# Editing a minibinder against an actinomycete N-acetylase

The target is an acetyltransferase, a ribosomal protein N-acetylase, from Actinomycetes.

Target sequence: MNFHDVLPVRHDGVTLRPLADIDAEAYAEGTRDAAVRRYAHLPLPEYTPDTVRELARSDVRRGLDDGTLAVLSIVEDTHDTFLGSLVLFDIAEDQAEVGFWLAPHARGRGVAHRALAASAALARALGLSTLTARTDPTNTSSRRTLTAAGFAPDGPPRHSTTPSGTSMSTQYYRLPLR

Starting binder sequence: MESIWQALRRMLREAKEKGVSEEEAERMLEELIEEYKDAGVLVLLYLAYQLGDYSPYVYKKAREAIKRRRGER

Every structure and every outcome described here was computed by a structure prediction model; none was measured in an experiment.

## 1. L42A and Y49L

The first baseline was the starting design, and both edits fell on the binder's helix 3. Leu42 packed on the target's Leu55 and Asp59, while its backbone hydrogen-bonded to Asp59. Tyr49 lay against the target's His41, Phe89 and Arg134. The edits put a small alanine at 42 and a leucine at 49.

The double edit was a poorer predicted binder, so the baseline stayed as it was. The model did not settle on a binding mode, so no new contacts can be read. A likely reason is lost surface: alanine is smaller than leucine, and leucine has no aromatic ring to offer Phe89.

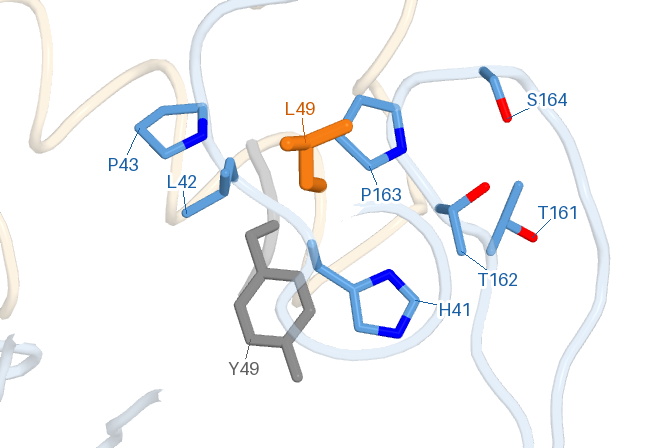
Y49L, laid onto the earlier design's pose, near target residues His41, Pro43 and Pro163, with the old side chain in gray, the new one in orange and the target in blue. Here and below, any dashes link polar atoms that lie close in one sampled model; the text follows the consensus of the predictions, so the two can differ.

## 2. G40F and R69Q

Gly40 sits in the loop before helix 3 and made only slight contact with the target's Asp59 and Arg62. Arg69, on helix 4, formed a salt bridge with Asp59. The edits introduced a large aromatic side chain at 40 and a neutral amide at 69.

This pair ranked far lower than the baseline and was dropped. The predicted complex was too uncertain to show what Phe40 or Gln69 did. Phenylalanine is a large addition where glycine had no side chain, and glutamine cannot form a salt bridge; either could have contributed.

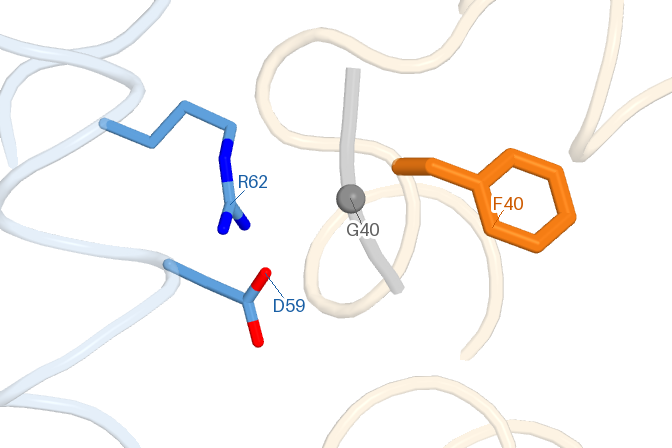
G40F beside target residues Asp59 and Arg62.

## 3. D38F and Y49F

Asp38, in the same loop, lightly touched the target's Arg62. Tyr49 still packed on His41, Phe89 and Arg134. One edit replaced an acid with an aromatic ring; the other removed only the tyrosine's hydroxyl.

Together they were predicted to be strongly deleterious, and the baseline held. Again, no dependable interface emerged to compare. D38F takes a negative charge away from the neighborhood of a target arginine, which may have hurt, but the round does not separate the two edits.

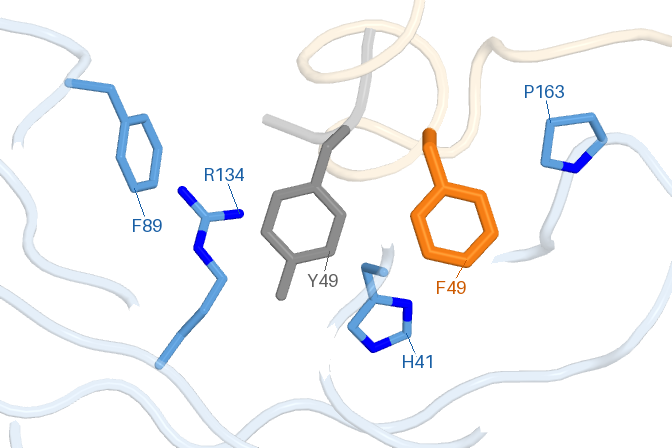
Y49F near target residues His41, Phe89, Arg134 and Pro163.

## 4. W5I, Q50Y and S55A

Trp5, on helix 1, packed on the target's Phe89, Asp90 and Ile91, and its side chain hydrogen-bonded to the backbone of Thr68. Gln50, on helix 3, packed on Asp90 and hydrogen-bonded to Glu97 and Arg134. Ser55, in a loop, brushed Thr161, Thr162 and Pro163.

The triple edit was predicted to bind more weakly than the baseline, which was kept. The new side chains could not be placed with confidence. Isoleucine is smaller than tryptophan and cannot hydrogen-bond through its side chain, so W5I probably accounts for part of the loss.

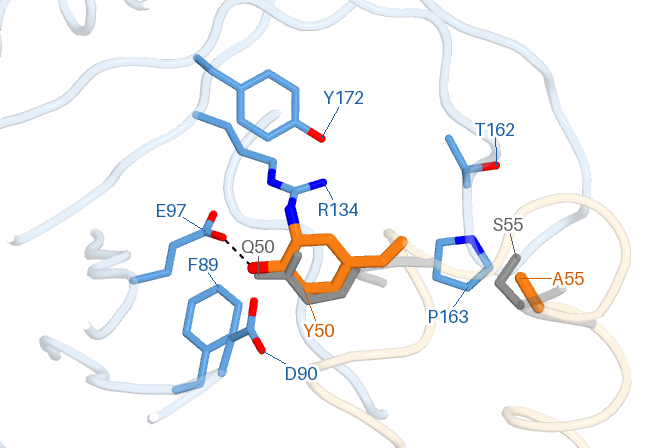
Q50Y and S55A near target residues Asp90, Glu97, Arg134 and Pro163.

## 5. S3T

This single edit was in the loop leading into helix 1, where Ser3 just reached the target's Ile91. Threonine keeps the hydroxyl and adds a methyl group.

S3T was a far better predicted binder and became the new baseline. Thr3 itself still made only a glancing contact with Ile91. The clearer change was elsewhere: the binder's Asp53 now formed a salt bridge with the target's Arg134. How so small an edit led to that is not explained by the contacts.

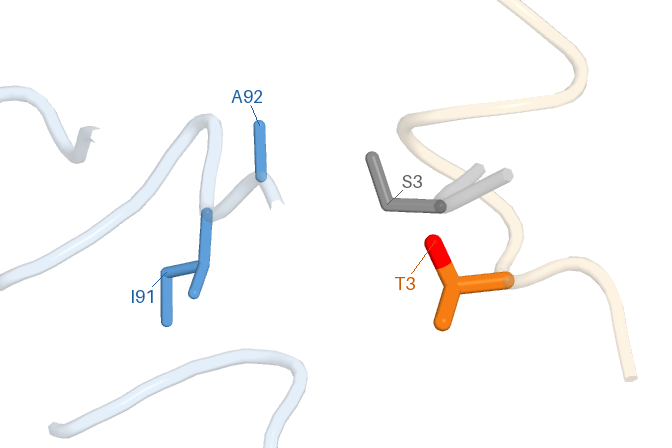
S3T beside target residues Ile91 and Ala92.

## 6. L42K and L45Q

In the baseline carrying S3T, Leu42 packed on the target's Pro43, Leu55 and Asp59, and its backbone bond to Asp59 remained. Leu45, one turn along helix 3, packed on Pro43 and Leu44. Both edits exchanged greasy side chains for polar ones, one of them positively charged.

The result ranked far lower, and the baseline did not change. The prediction gave no trustworthy view of either new residue. Lysine could in principle pair with Asp59, but its charge is a poor match for Pro43 and Leu55, which may have outweighed that.

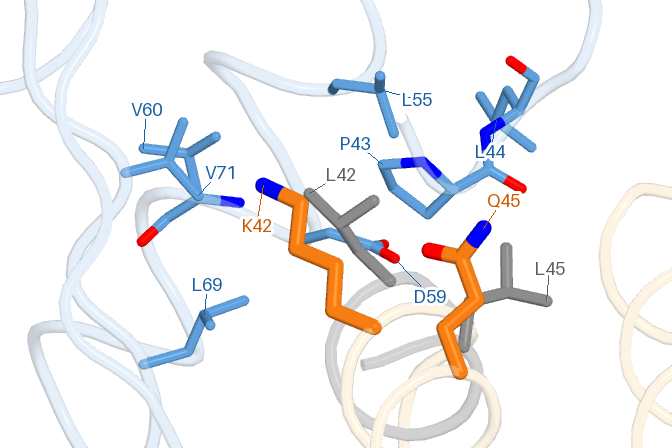
L42K and L45Q, laid onto the earlier design's pose, near target residues Pro43, Leu44, Leu55 and Asp59.

## 7. R9M, V43A and Y46Q

Arg9, on helix 1, formed a salt bridge with the target's Asp90 and packed on Ala92. On helix 3, Val43 packed on Leu69, and Tyr46 lay across Pro43, Leu69, Val87 and Phe89. The edits removed a charge, trimmed a small greasy side chain and replaced an aromatic ring with an amide.

The set was predicted to be severely deleterious and was set aside. With the binding mode unresolved, the damage cannot be divided among the three. All three edits removed chemistry that matched the target: charge facing Asp90, and nonpolar surface facing Leu69 and Phe89.

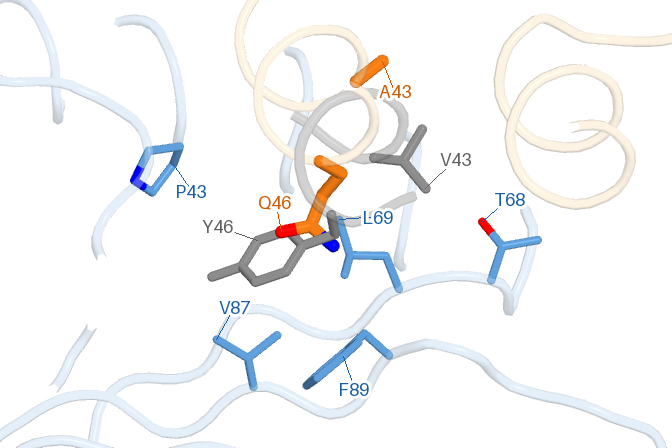
V43A and Y46Q near target residues Pro43, Leu69, Val87 and Phe89.

## 8. L42K, Y49D and Q50L

L42K was tried again, now with two neighbors on helix 3. Leu42's contacts were those of round 6. Tyr49 packed on the target's Phe89, Arg134 and Pro163. Gln50 packed on Phe89 and Asp90 and hydrogen-bonded to Asp90, Glu97 and Arg134.

The combination was a much poorer predicted binder, leaving the baseline in place. No reliable contacts could be assigned to the new side chains. Leucine at 50 cannot replace glutamine's hydrogen bonds to three charged target residues, a probable part of the cost.

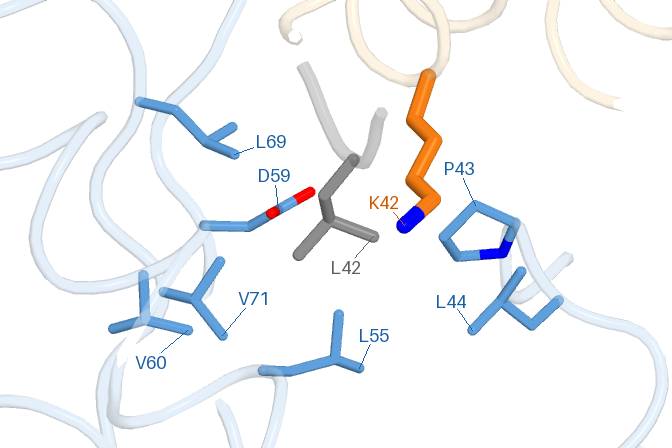
L42K, laid onto the earlier design's pose, near target residues Pro43, Leu55 and Asp59.

## 9. W5K

Here Trp5 was edited alone. It packed on the target's Thr68, Phe89, Asp90 and Ile91, with its side chain hydrogen-bonded to the backbone of Thr68. Lysine is long and flexible, and carries a positive charge.

W5K ranked far lower than the baseline and was not carried forward. Because nothing else changed, the drop belongs to this edit. Where Lys5 would sit remained unclear. Asp90 might have welcomed a positive charge, but lysine lacks the broad aromatic surface that tryptophan laid on Phe89 and Ile91, the likelier reason for the loss.

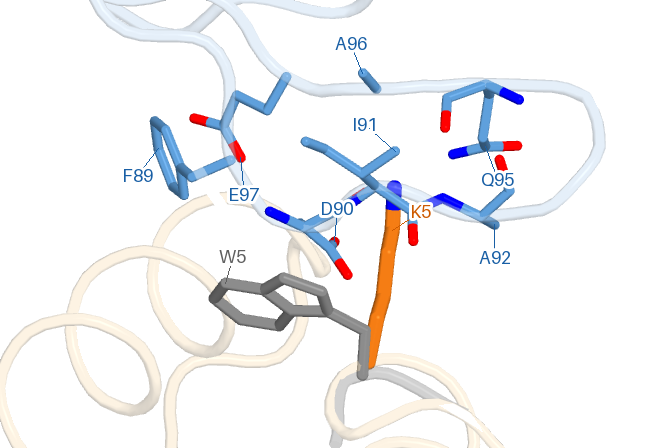
W5K, laid onto the earlier design's pose, near target residues Phe89, Asp90 and Ile91.

## 10. V41A and V43F

Val41, at the start of helix 3, met the target through a backbone hydrogen bond to Asp59. Val43 packed on Leu69. One edit shortened a side chain and the other greatly enlarged one.

The pair was predicted to bind far more weakly, so the baseline was retained. This time the interface could be read. Ala41 kept the backbone bond, but Phe43 only grazed Thr68 and Leu69. Thr3 gained a hydrogen bond to the backbone of Ile91, and Arg69 a salt bridge with Asp59, while Asp53 lost its salt bridge with Arg134 and a hydrogen bond to Tyr172. Phenylalanine may simply be too large at 43.

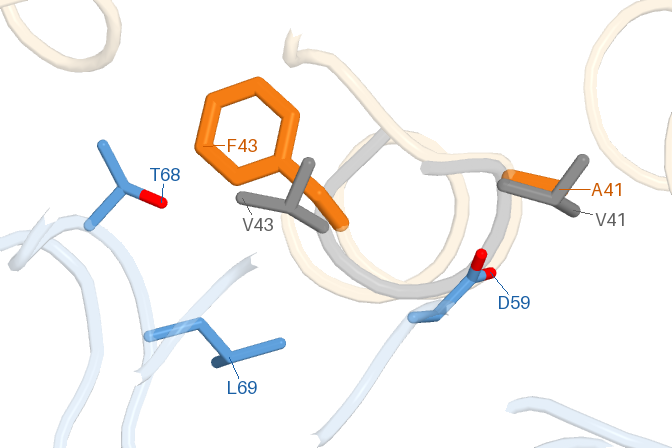
V41A and V43F near target residues Asp59, Thr68 and Leu69.

## 11. A39L

Ala39, in the loop before helix 3, only skimmed the target's Arg62. The single edit put a larger, greasy leucine there.

A39L was predicted to be strongly deleterious, and the baseline stood. Leu39 touched Arg62 no more than alanine had, yet the whole binder shifted. Trp5 lost its packing on Thr68, Arg9 on Ala92 and Leu42 on Pro43. Arg69 gained a salt bridge with Asp59 but also came close to Arg62, a like charge. The added bulk may have caused the shift, though the contacts at 39 do not show how.

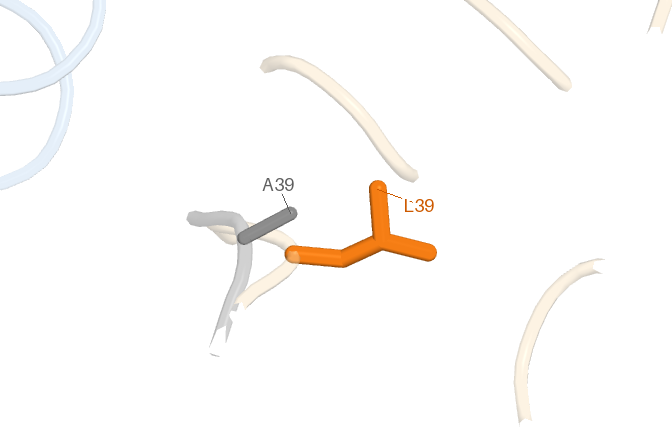
A39L, with no target residue close enough to be drawn.

## 12. I4E

Ile4, at the start of helix 1, packed on the target's Thr68. This lone edit replaced it with a negatively charged glutamate.

The variant was a far poorer predicted binder and was discarded. The model could not commit to a position for Glu4. An acid is a poor substitute for a greasy side chain in a packed spot, which probably explains at least some of the fall.

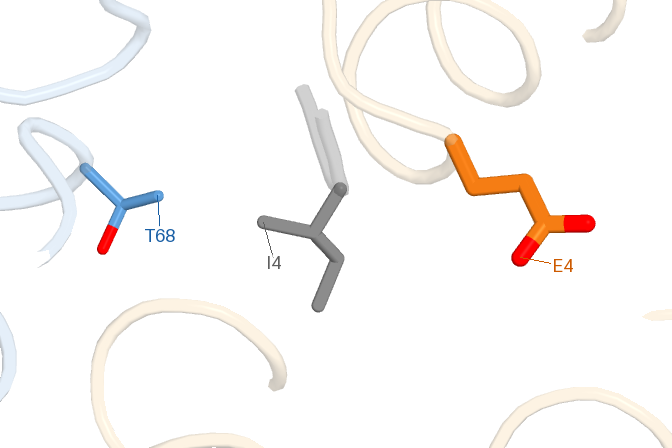
I4E, laid onto the earlier design's pose, beside target residue Thr68.

## 13. V43N and L45E

Both edits put polar side chains on helix 3. Val43 packed on the target's Leu69, and Leu45 on Pro43 and Leu44.

The pair ranked higher than the baseline and joined S3T in a new one. Asn43 kept the packing on Leu69 and added a hydrogen bond to Thr68, a plausible source of the gain. Glu45 still packed on Pro43 but no longer on Leu44. Elsewhere, Arg13 formed a salt bridge with the target's Glu93, Thr3 packed on Thr68 and Asp53 on Tyr172, while Arg63 lost a hydrogen bond to the backbone of Pro43. The two edits were not tested apart.

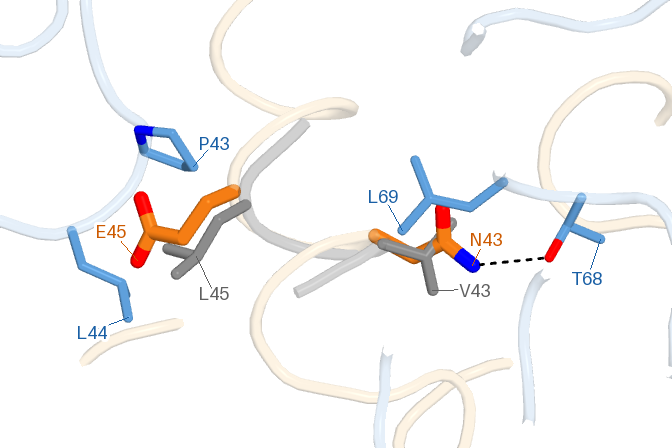
V43N and L45E near target residues Pro43, Leu44, Thr68 and Leu69.

## 14. L8F, E34R and Y59R

Neither Leu8, on helix 1, nor Glu34, on helix 2, had a steady contact with the target. Tyr59, on helix 4, packed on Thr161 and Pro163, and its side chain hydrogen-bonded to the backbone of Thr162 and Pro163.

The triple edit was a better predicted binder, and all three changes entered the baseline. Phe8 and Arg34 still had no steady target contact, and Arg59 merely brushed His41. Asp38 gained a backbone hydrogen bond to Arg62, but Trp5 lost its packing on Ile91, and Gly52 a backbone bond with Thr161. On balance contacts were given up, so they do not explain the improvement.

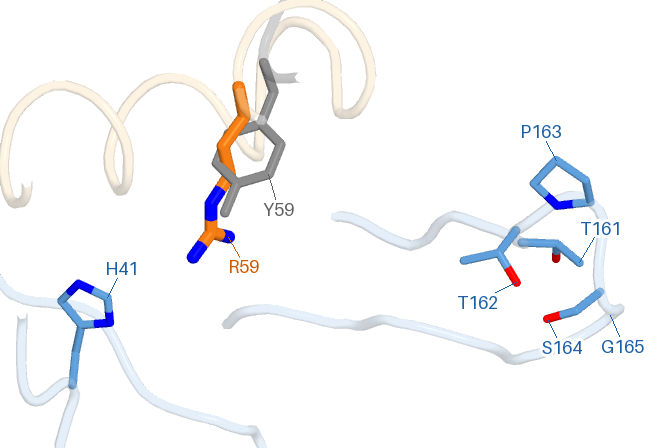
Y59R near target residues His41, Thr161, Thr162 and Pro163.

## 15. R13E, N43V and Y49F

Arg13, on helix 1, held its salt bridge with the target's Glu93. Asn43 hydrogen-bonded to Thr68 and packed on Leu69. Tyr49 packed on His41, Phe89 and Arg134. The edits reversed a charge, restored the original valine and removed a hydroxyl.

Together they were predicted to bind far more weakly, and the baseline was unchanged. Glu13 had no steady contact, Val43 kept only the packing on Leu69, and Phe49 kept His41 and Arg134 but not Phe89. Trp5 regained Ile91. Exchanging a salt bridge for an acid near Glu93 is one likely cause among three candidates.

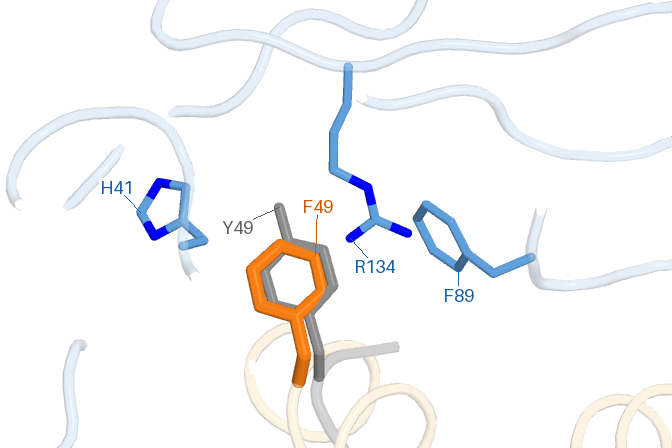
Y49F near target residues His41, Phe89 and Arg134.

## 16. L42K, N43I and D53L

All three edits lay on helix 3. Leu42 packed on the target's Pro43, Leu44, Leu55 and Asp59, with its backbone bonded to Asp59. Asn43 had the contacts described in round 15. Asp53 formed a salt bridge with Arg134 and a hydrogen bond to Tyr172.

The set ranked far lower and was rejected. No settled arrangement was predicted for the new residues. Neither isoleucine nor leucine can form the polar contacts of the side chain it replaced, a likely contributor alongside the lysine at 42.

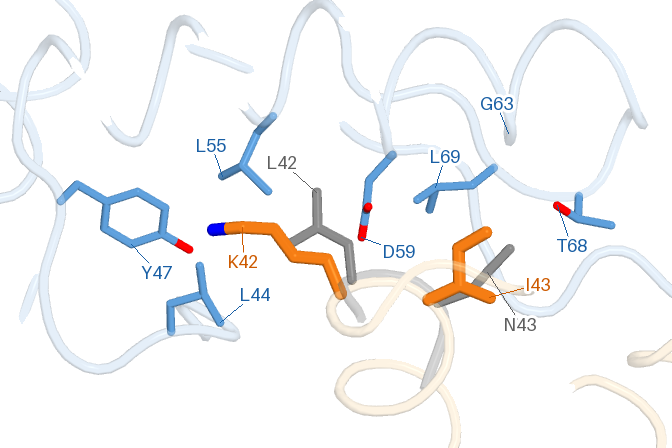
L42K and N43I, laid onto the earlier design's pose, near target residues Leu55, Asp59, Thr68 and Leu69.

## The final design

The baseline from round 14 was the overall best, with a far better predicted ranking than the starting design. It carries S3T, L8F, E34R, V43N, L45E and Y59R.

Final binder sequence: METIWQAFRRMLREAKEKGVSEEEAERMLEELIREYKDAGVLNLEYLAYQLGDYSPYVRKKAREAIKRRRGER

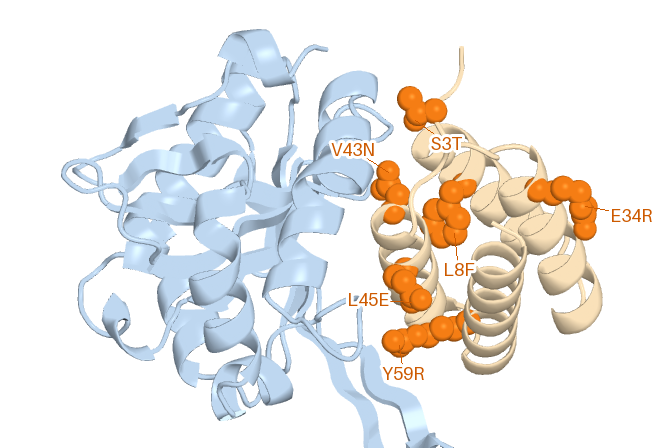
The whole final complex, with the target in pale blue, the binder in pale orange and the side chains that differ from the start shown as orange spheres.

## What this target wants from a binder

The predictions favor a binder whose helices 1 and 3 carry the interface, with aromatic and greasy side chains at the center and matched charges around them. On helix 1, position 5 needs tryptophan's broad surface and side-chain hydrogen bond; lysine alone was costly. Position 4 favors isoleucine over glutamate. Arginines at 9 and 13 suit the target's Asp90 and Glu93, though their replacements were tested only alongside other edits.

On helix 3, position 42 favors leucine against Pro43, Leu44 and Leu55: alanine once and lysine three times ranked lower, always in company. Tyrosines at 46 and 49 suit the surface around His41 and Phe89, and no substitute in any combination did better. Glutamine at 50 and aspartate at 53 serve the polar edge around Arg134, with the same caveat. Asparagine at 43 can both pack on Leu69 and bond to Thr68, and glutamate at 45 is at least tolerated beside it.

Threonine at 3 has the clearest support of any change, having been tested alone, even though its mechanism is obscure. Arginine at 59 is acceptable in the company of Phe8 and Arg34. The predictions advise against bulk at 39, probably also at 40, and against putting an acid opposite Glu93 or a lysine among the greasy residues around Leu55.